# Fitting a minibinder to a Segatella copri glycosyltransferase

A helix and an exposed strand edge ask different things of a binding partner: one offers side chains to nestle between, the other backbone groups to pair with. This site on a glycosyltransferase from Segatella copri has both, with polar and charged residues beside the greasy ones, and a 65-residue minibinder has to accommodate them all. Every structure here is computed, and every effect on binding comes from a model's assessment of the interface, with nothing measured.

Target sequence: MEKKKEEVTELTDYKWFCFNGEPFMMYVSHDNAEHATTDFFDMNYNRLPLRMKDPNSDNPPAKPKEFEEMREYAKVLSRHIPFLRVDFYVISHKVYFGELTFFHNAGFCKVKPDKWNIKLGKLVKL

Starting binder: MRSDSRKEYLELLRDLIERFLSGEISAEEFERELEKLGFKVRAELNDDGNVVRIRFPYSEFIRRR

In silico complex, binder last:
């Protein structure tokens, strides 16, 4: 099995869950063909006890230098929107817009434990 | 100043999104306005014709190497 060759690709994808201008949590996935992890963080960069289909990493990523910059962009973009997922790429310490995802129903990716799905769904109604 | 330009860009995008979600403009108008702003974006529509995702091509920001 060959070691991953991603050191030259300094691209990291950050996905922000925002509710009416309030970023609530952010998650980061690390992906290769055989092993993928996803870690969720609150706005103080504390890892949250939830997962999607991929397990949490044994070595979660450090807080990016661009965290507060992304937070401010996510805040502006999500104002007056009940739910918006904002995806950013960070490439060589620069933030790029990646994707905006709109859900008008509770179309979140399911997480575990299920109490988090309920919690997230209740935030949309605010 | 680059941060000022980025903030202006962000505010234009936010205003356009708000008008689309409020129903002030249609999905077709929303896509046209995005193109006028220089976004070469891919919009994903659901079966009702509503935009559910906007992707900004990775190459638009990186391929200037």
């Amino acid at each position: 099995m060959e070691k991953k060759k991603e050191e030259v690709t300094e691209l990291t994808d950050y996905k922000w869950f925002c509710f009416n201008g309030e970023p609530f949590m952010m998650y980061v996935s690390h992906d290769n063909a055989e092993h993928a992890t996803t870690d969720f963080f609150d706005m103080n960069y504390n890892r949250l006890p939830l997962r999607m289909k991929d397990p949490n990493s044994d070595n979660p990523p450090a807080k990016p230098k661009e965290f507060e910059e992304m937070r401010e962009y996510a805040k502006v973009l999500s104002r007056h929107i009940p739910f918006l997922r904002v995806d950013f790429y960070v490439i060589s310490h620069k933030v790029y817009f990646g994707e905006l995802t709109f859900f008008h129903n509770a179309g979140f990716c399911k997480v575990k434990p299920d109490k988090w799905n309920i919690k997230l769904g209740k935030l949309v109604k605010l | 100043m680059r941060s000022d330009s980025r903030k202006e860009y962000l505010e234009l995008l936010r205003d356009l999104i708000e008008r689309f979600l409020s129903g002030e403009i249609s999905a077709e108008e929303f896509e046209r306005e995005l193109e006028k702003l220089g976004f070469k974006v891919r919009a994903e529509l659901n079966d009702d014709g509503n935009v559910v995702r906007i992707r900004f091509p990775y190459s638009e920001f990186i391929r200037r190497r």

At the start, the binder's first helix lies across the target's Tyr73, Val76 and Leu77, while its second strand and the next residue pair with the target backbone at Gly98, Leu100 and Phe102. Each variant is compared with the parent sequence, the best design so far. Replacements are always in the binder.

## 1. The strand and trailing loop

Under Arg55 to Lys and Ile62 to Gly, the predicted affinity hardly moves. Lys55 still touches the target's Glu99 but lacks arginine's salt bridge, and Gly62 gives up a contact with the target's Tyr96. Neither interaction seems essential, and the parent sequence stays.

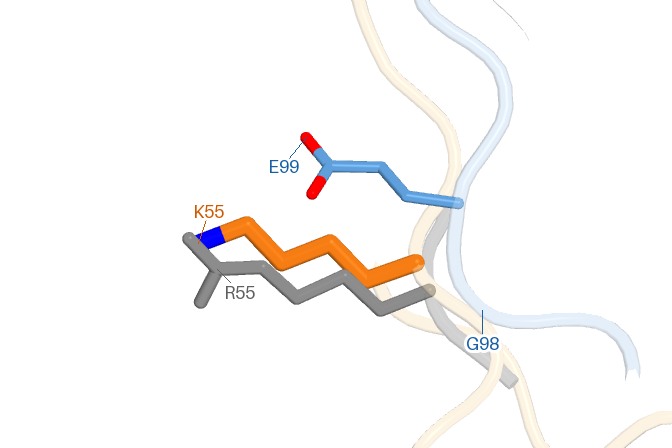
Arg55 to Lys beside the target's Gly98 and Glu99, with the old side chain gray, the new one orange and target residues blue. Throughout, dashed lines are the polar contacts of just the one model drawn; some don't hold up in repeat predictions, and the text doesn't count them.

## 2. The helix and strand

Here's the takeaway for Glu11 to Arg and Ile54 to Val: predicted binding holds about steady. Neither residue at position 11 engages the target. Val54 keeps the backbone hydrogen bond to the target's Leu100 but, being a carbon shorter, no longer reaches Phe102. This setting tolerates the loss, though neither replacement is kept.

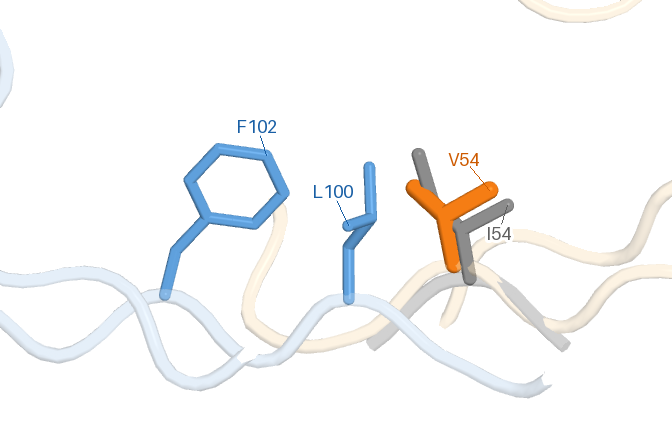
Ile54 to Val beside the target's Leu100 and Phe102.

## 3. Along the helix

The change of Glu11 to Gly and Glu18 to Asn hurts predicted binding. In the parent sequence, Glu18 hydrogen-bonds to the target's His80, but the variant cannot be placed reliably enough to compare contacts. Both new residues are poor helix formers, so a less stable helix is one possible cause. The variant is dropped.

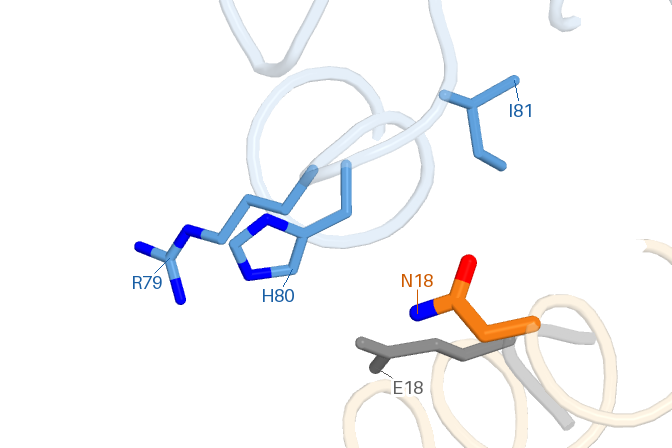
Glu18 to Asn near the target's Arg79, His80 and Ile81.

## 4. The helix and trailing loop

Under Arg14 to His and Phe61 to Val, the predicted affinity moves upward. Arg14 touches the target's Val76 but holds a positive charge close to Arg79. Histidine, usually neutral, rests against Leu77 and hydrogen-bonds to Arg79, including its backbone, plausibly turning repulsion into attraction.

In the loop, Phe61 touches only the target's Tyr96, whereas Val61 also meets Tyr73, Phe88 and Phe97 and pairs with the backbone of Val95. Either replacement could explain the gain, and both enter the parent sequence.

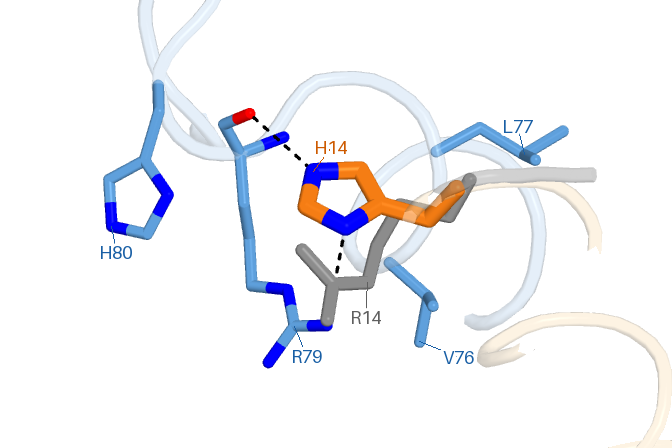
Arg14 to His among the target's Val76, Leu77, Arg79 and His80.

## 5. Consecutive strand positions

With Val52 to Ala, Arg53 to Ser and Ile54 to His, the takeaway is that predicted binding deteriorates. The original residues pair with the target backbone at Phe102 and Leu100 and form a salt bridge to Glu99. The variant has no dependable placement and is discarded. Valine and isoleucine favor strands, so removing them may undermine the pairing as well as the hydrophobic contact.

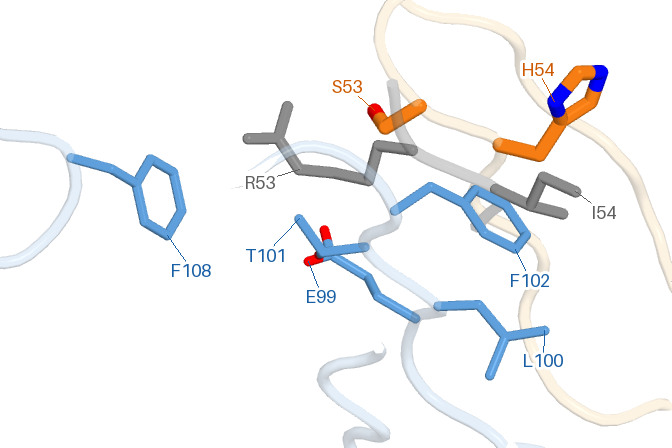
Ile54 to His and Arg53 to Ser, with the variant overlaid on the earlier pose near the target's Glu99, Leu100 and Phe102.

## 6. The late helix and loop

The combination of His14 to Tyr, Glu18 to Leu and Glu60 to Ala is roughly neutral for predicted binding. Tyr14 keeps the hydrogen bond to the backbone of the target's Arg79. Leu18 loses the bond to His80 and only grazes Arg79 and Ile81, while Ala60 lets go of Lys94 and Tyr96. The binder shifts, and the contacts do not show what offsets these losses. The parent sequence stands.

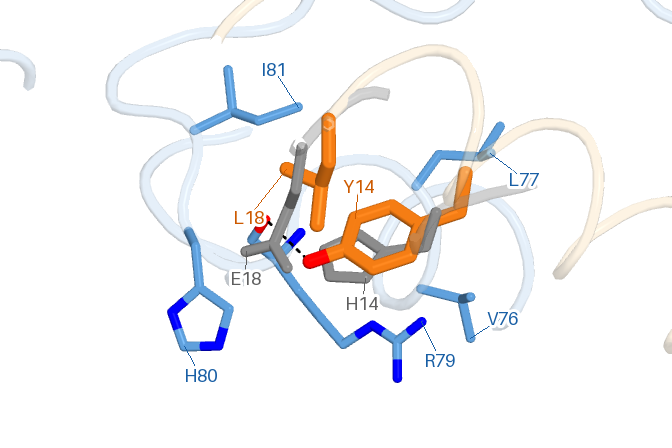
His14 to Tyr and Glu18 to Leu near the target's Leu77, Arg79, His80 and Ile81.

## 7. The N terminus and helix face

Under Met1 to Leu, Arg6 to Leu, Leu13 to Phe and Glu18 to Met, the modelled affinity rises. Leu1 stays clear of the target. Leu6 adds the target's Phe97 to its contact with Tyr73, the larger Phe13 extends to Leu100, and Met18 trades the hydrogen bond to His80 for contact with both His80 and Ile81.

The binder resettles, bringing its Ile54 side chain against the target's Leu100. Better coverage of hydrophobic surface probably explains the gain, though no replacement can claim it alone. All four carry forward.

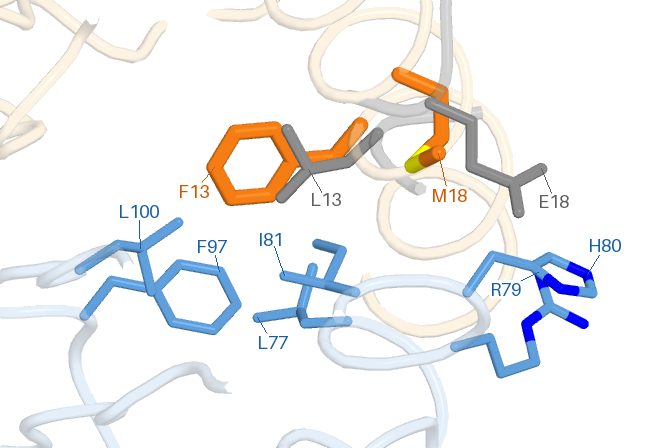
Leu13 to Phe and Glu18 to Met against the target's Leu77, His80, Ile81, Phe97 and Leu100.

## 8. The strand's start and the loop

Here's the takeaway for Val52 to Ile and Glu60 to Pro: expected binding weakens. Ile52 keeps the backbone bond to the target's Phe102, and Pro60 loses only a glancing touch on Tyr96. Elsewhere, binder residues Leu6, Leu10 and Val51 lose contact with the target's Phe97, Leu77 and Phe102 respectively, suggesting a looser fit. The variant is set aside.

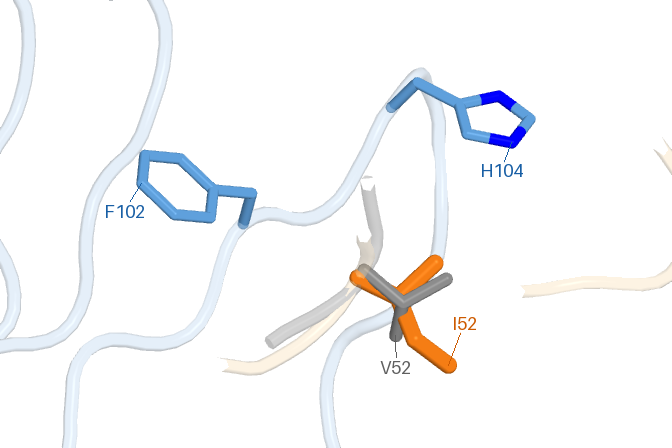
Val52 to Ile near the target's Phe102 and His104.

## 9. The mid-helix, strand and tail

Changing Phe13 to Trp, Ile17 to Gly, Arg53 to Lys and Arg64 to Thr badly hurts predicted binding. The variant finds no reliable position and is rejected. In the parent sequence, Phe13 and Ile17 cover the target's Leu77, Phe97, Leu100 and Phe102. Tryptophan may crowd that patch, while glycine removes a side chain and can loosen the helix, but the effects cannot be separated.

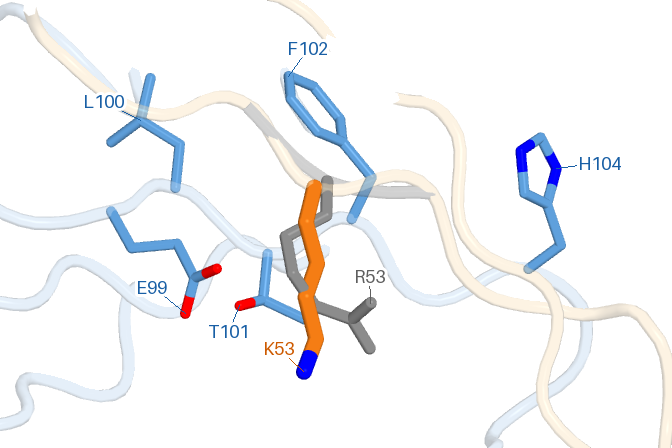
Arg53 to Lys near the target's Glu99, Thr101 and Phe102.

## 10. The early helix and loop

Under Leu10 to Met, Tyr58 to Asn and Glu60 to Pro, the predicted affinity climbs. Flexible Met10 keeps leucine's contacts with the target's Tyr73, Leu77 and Phe97 and adds Val76, which the binder's His14 now touches too. Asn58 and Pro60 make no lasting contact. A snugger helix is a plausible explanation, and all three join the parent sequence. Pro60 also appears in variant 8, so it does not decide the outcome by itself.

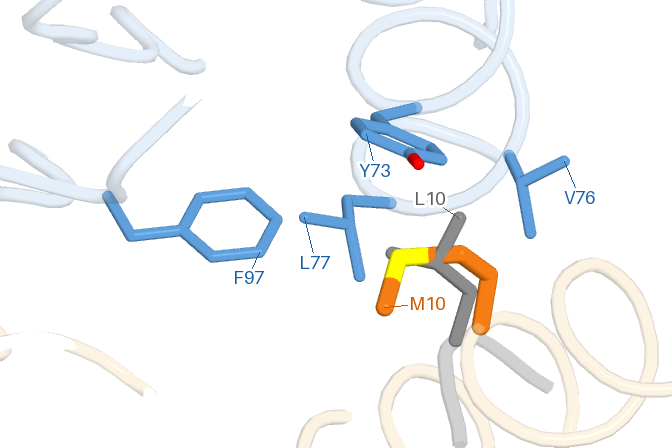
Leu10 to Met among the target's Tyr73, Val76, Leu77 and Phe97.

## 11. Revisiting starting residues

For Leu1 to Met, Met18 to Glu and Asn58 to Tyr, the takeaway is that predicted binding declines. Glu18 regains its hydrogen bond to the target's His80 but loses Ile81. Tyr58 merely brushes the target's Tyr89, and position 1 remains free. Even a new salt bridge from the binder's Arg64 to the target's Asp31 does not compensate. Hydrophobic reach at position 18 may matter more, and the parent sequence stays.

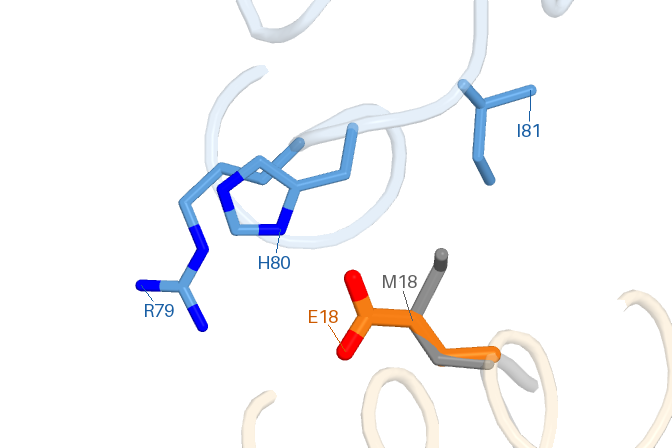
Met18 to Glu beside the target's Arg79, His80 and Ile81.

## 12. The tail

The change of Arg63 to Pro and Arg64 to Pro hurts modelled binding. Neither position holds onto the target before or after, so the contacts do not explain the decline. The prolines are not kept.

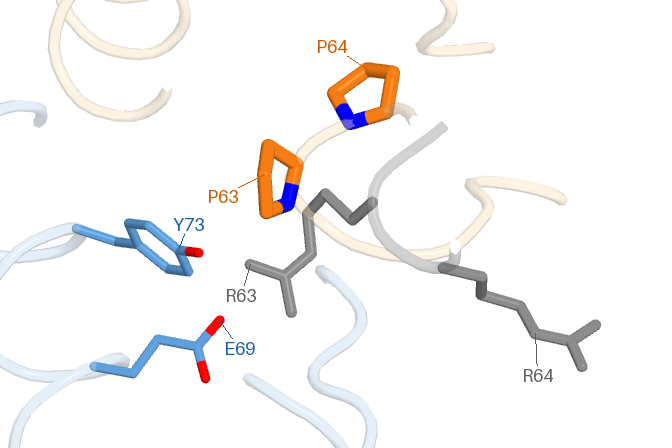
Arg63 to Pro and Arg64 to Pro, with the old binder overlaid on the new pose and the target's Glu69 and Tyr73 drawn.

## 13. An aromatic ring and a hydroxyl

Under Leu6 to Phe and Ile54 to Thr, the predicted affinity falls sharply. Phe6 still meets the target's Tyr73. Thr54, however, loses isoleucine's contacts with Leu100 and Phe102, including the backbone bond, and only skims Gly98. The binder shifts, and its Val52 also unpairs from Phe102. A polar group on this greasy face may unseat the strand, though Phe6 could contribute. The variant is dropped.

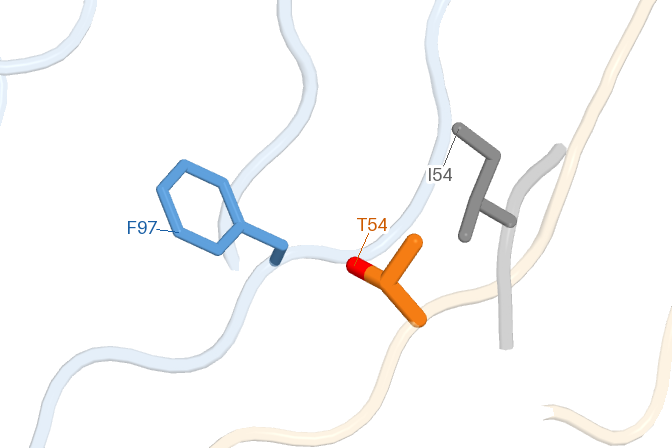
Ile54 to Thr near the target's Phe97, with the old binder overlaid on the new pose.

## 14. Similar side chains

Here's the takeaway for Leu6 to Ile, Ile54 to Val and Arg63 to Lys: predicted binding deteriorates greatly. Ile6 still touches the target's Tyr73, and position 63 stays free. Val54 retains its backbone bond and the Phe102 contact but loses side-chain contact with Leu100. That small change hardly explains so large a fall, especially as variant 2 tolerates Val54. The altered surroundings or the branching of Ile6 may matter. The parent sequence is retained.

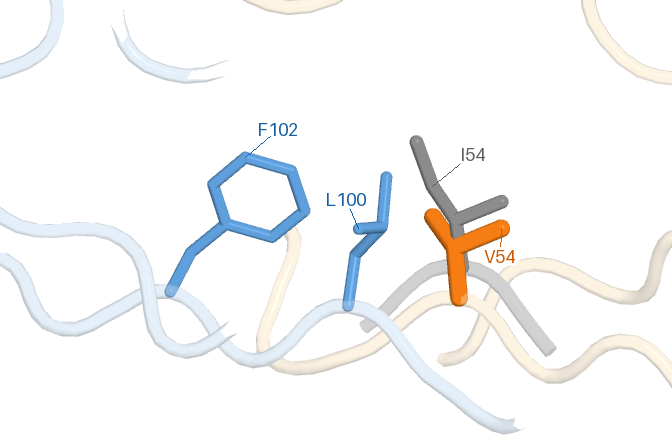
Ile54 to Val against the target's Leu100 and Phe102.

## 15. Within the helix and at the tail

The set of Leu6 to Thr, Ile17 to Pro and Arg63 to Asn severely hurts predicted binding. Leu6 and Ile17 ordinarily rest on the target's Tyr73 and Phe102, but this variant has no trustworthy placement and is discarded. Proline cannot donate the backbone hydrogen bond a helix needs, making it a likely, though unproven, culprit.

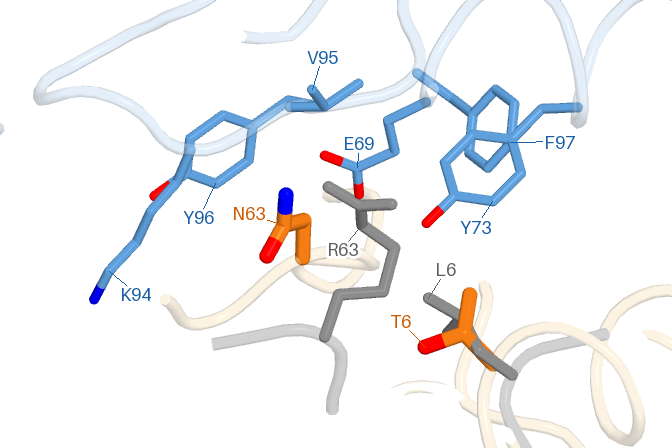
Leu6 to Thr and Arg63 to Asn, with the variant overlaid on the earlier pose near the target's Tyr73, Tyr96 and Phe97.

## 16. The mid-helix and loop

Under Phe13 to Leu, His14 to Gln, Asn58 to Glu and Arg64 to Pro, the expected affinity moves downward. Leu13 touches the target's Phe97 in place of Leu100. Gln14 keeps the bond to Arg79's backbone but loses histidine's other contacts with that residue. Positions 58 and 64 stay off the target. The helix losses may be responsible, although Pro64 also features in the weaker variant 12. Nothing is carried forward.

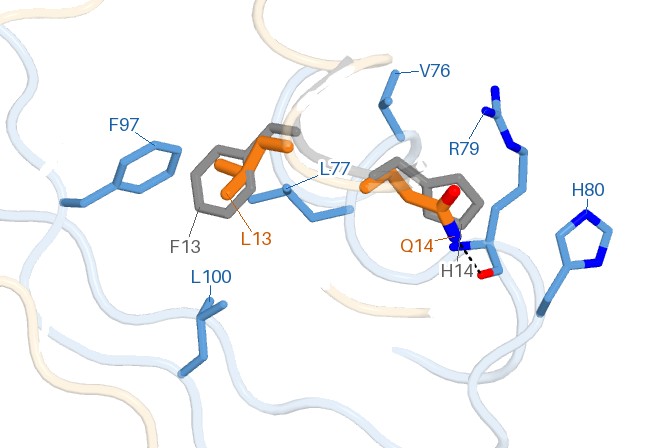
Phe13 to Leu and His14 to Gln near the target's Leu77, Arg79, Phe97 and Leu100.

## 17. The helix and the strand's exit

With Leu16 to Ala and Phe56 to Met, the takeaway is that predicted binding improves. Position 16 makes no lasting target contact either way, and alanine suits a helix. Met56 keeps the contact with the target's Phe97 and the backbone bond to Gly98, but covers less of Gly98 and Glu99. The binder's Glu11 gains the target's Val76, while its Met10 loses Phe97. These trades do not clearly explain the gain. Both replacements are kept.

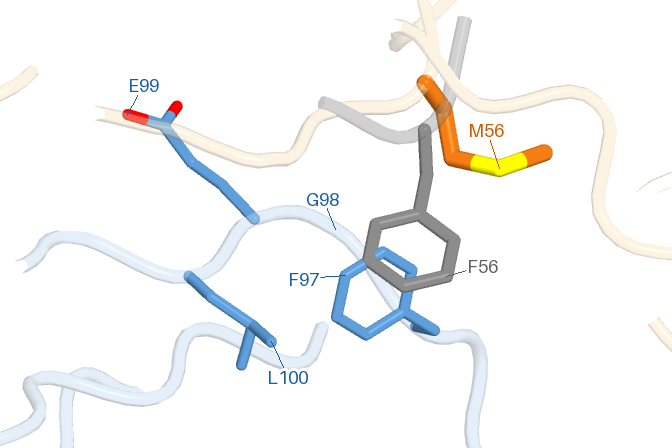
Phe56 to Met beside the target's Phe97, Gly98, Glu99 and Leu100.

## What the target wants

Variant 17 is the best design overall, predicted to bind far better than the start, with a confidently modelled interface.

Final binder: LRSDSLKEYMELFHDAIMRFLSGEISAEEFERELEKLGFKVRAELNDDGNVVRIRMPNSPVIRRR

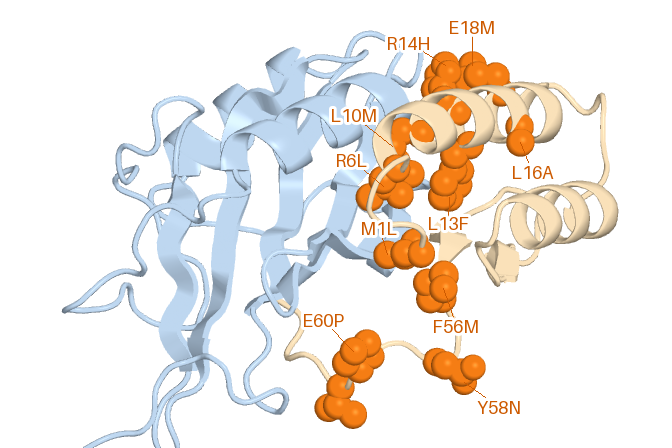
The whole final complex, with the target pale blue, the binder pale orange and side chains that differ from the start as orange spheres.

The predictions favor a hydrophobic helix face. The binder's Leu6 and Met10 cover the target's Tyr73, Val76 and Leu77, while Phe13 and Ile17 span Leu77, Phe97, Leu100 and Phe102. Met18 and Leu21 continue onto His80, Ile81 and Phe102. Beside the target's Arg79, they favor a neutral hydrogen-bonding residue such as His14, with the binder's Glu11 supplying an opposite charge.

They also favor an intact strand pairing, with binder positions 52, 54 and 56 bonded to the target's Phe102, Leu100 and Gly98. Valine, isoleucine and methionine suit those binder positions, and Ile54 is large enough to cover both Leu100 and Phe102. Salt bridges to the target's Glu99 appear less important.

Because replacements come in groups, the warnings are inferences. The predictions disfavor glycine or proline within the helix, polar residues at binder position 54, a positive charge facing the target's Arg79, and prolines at binder positions 63 and 64.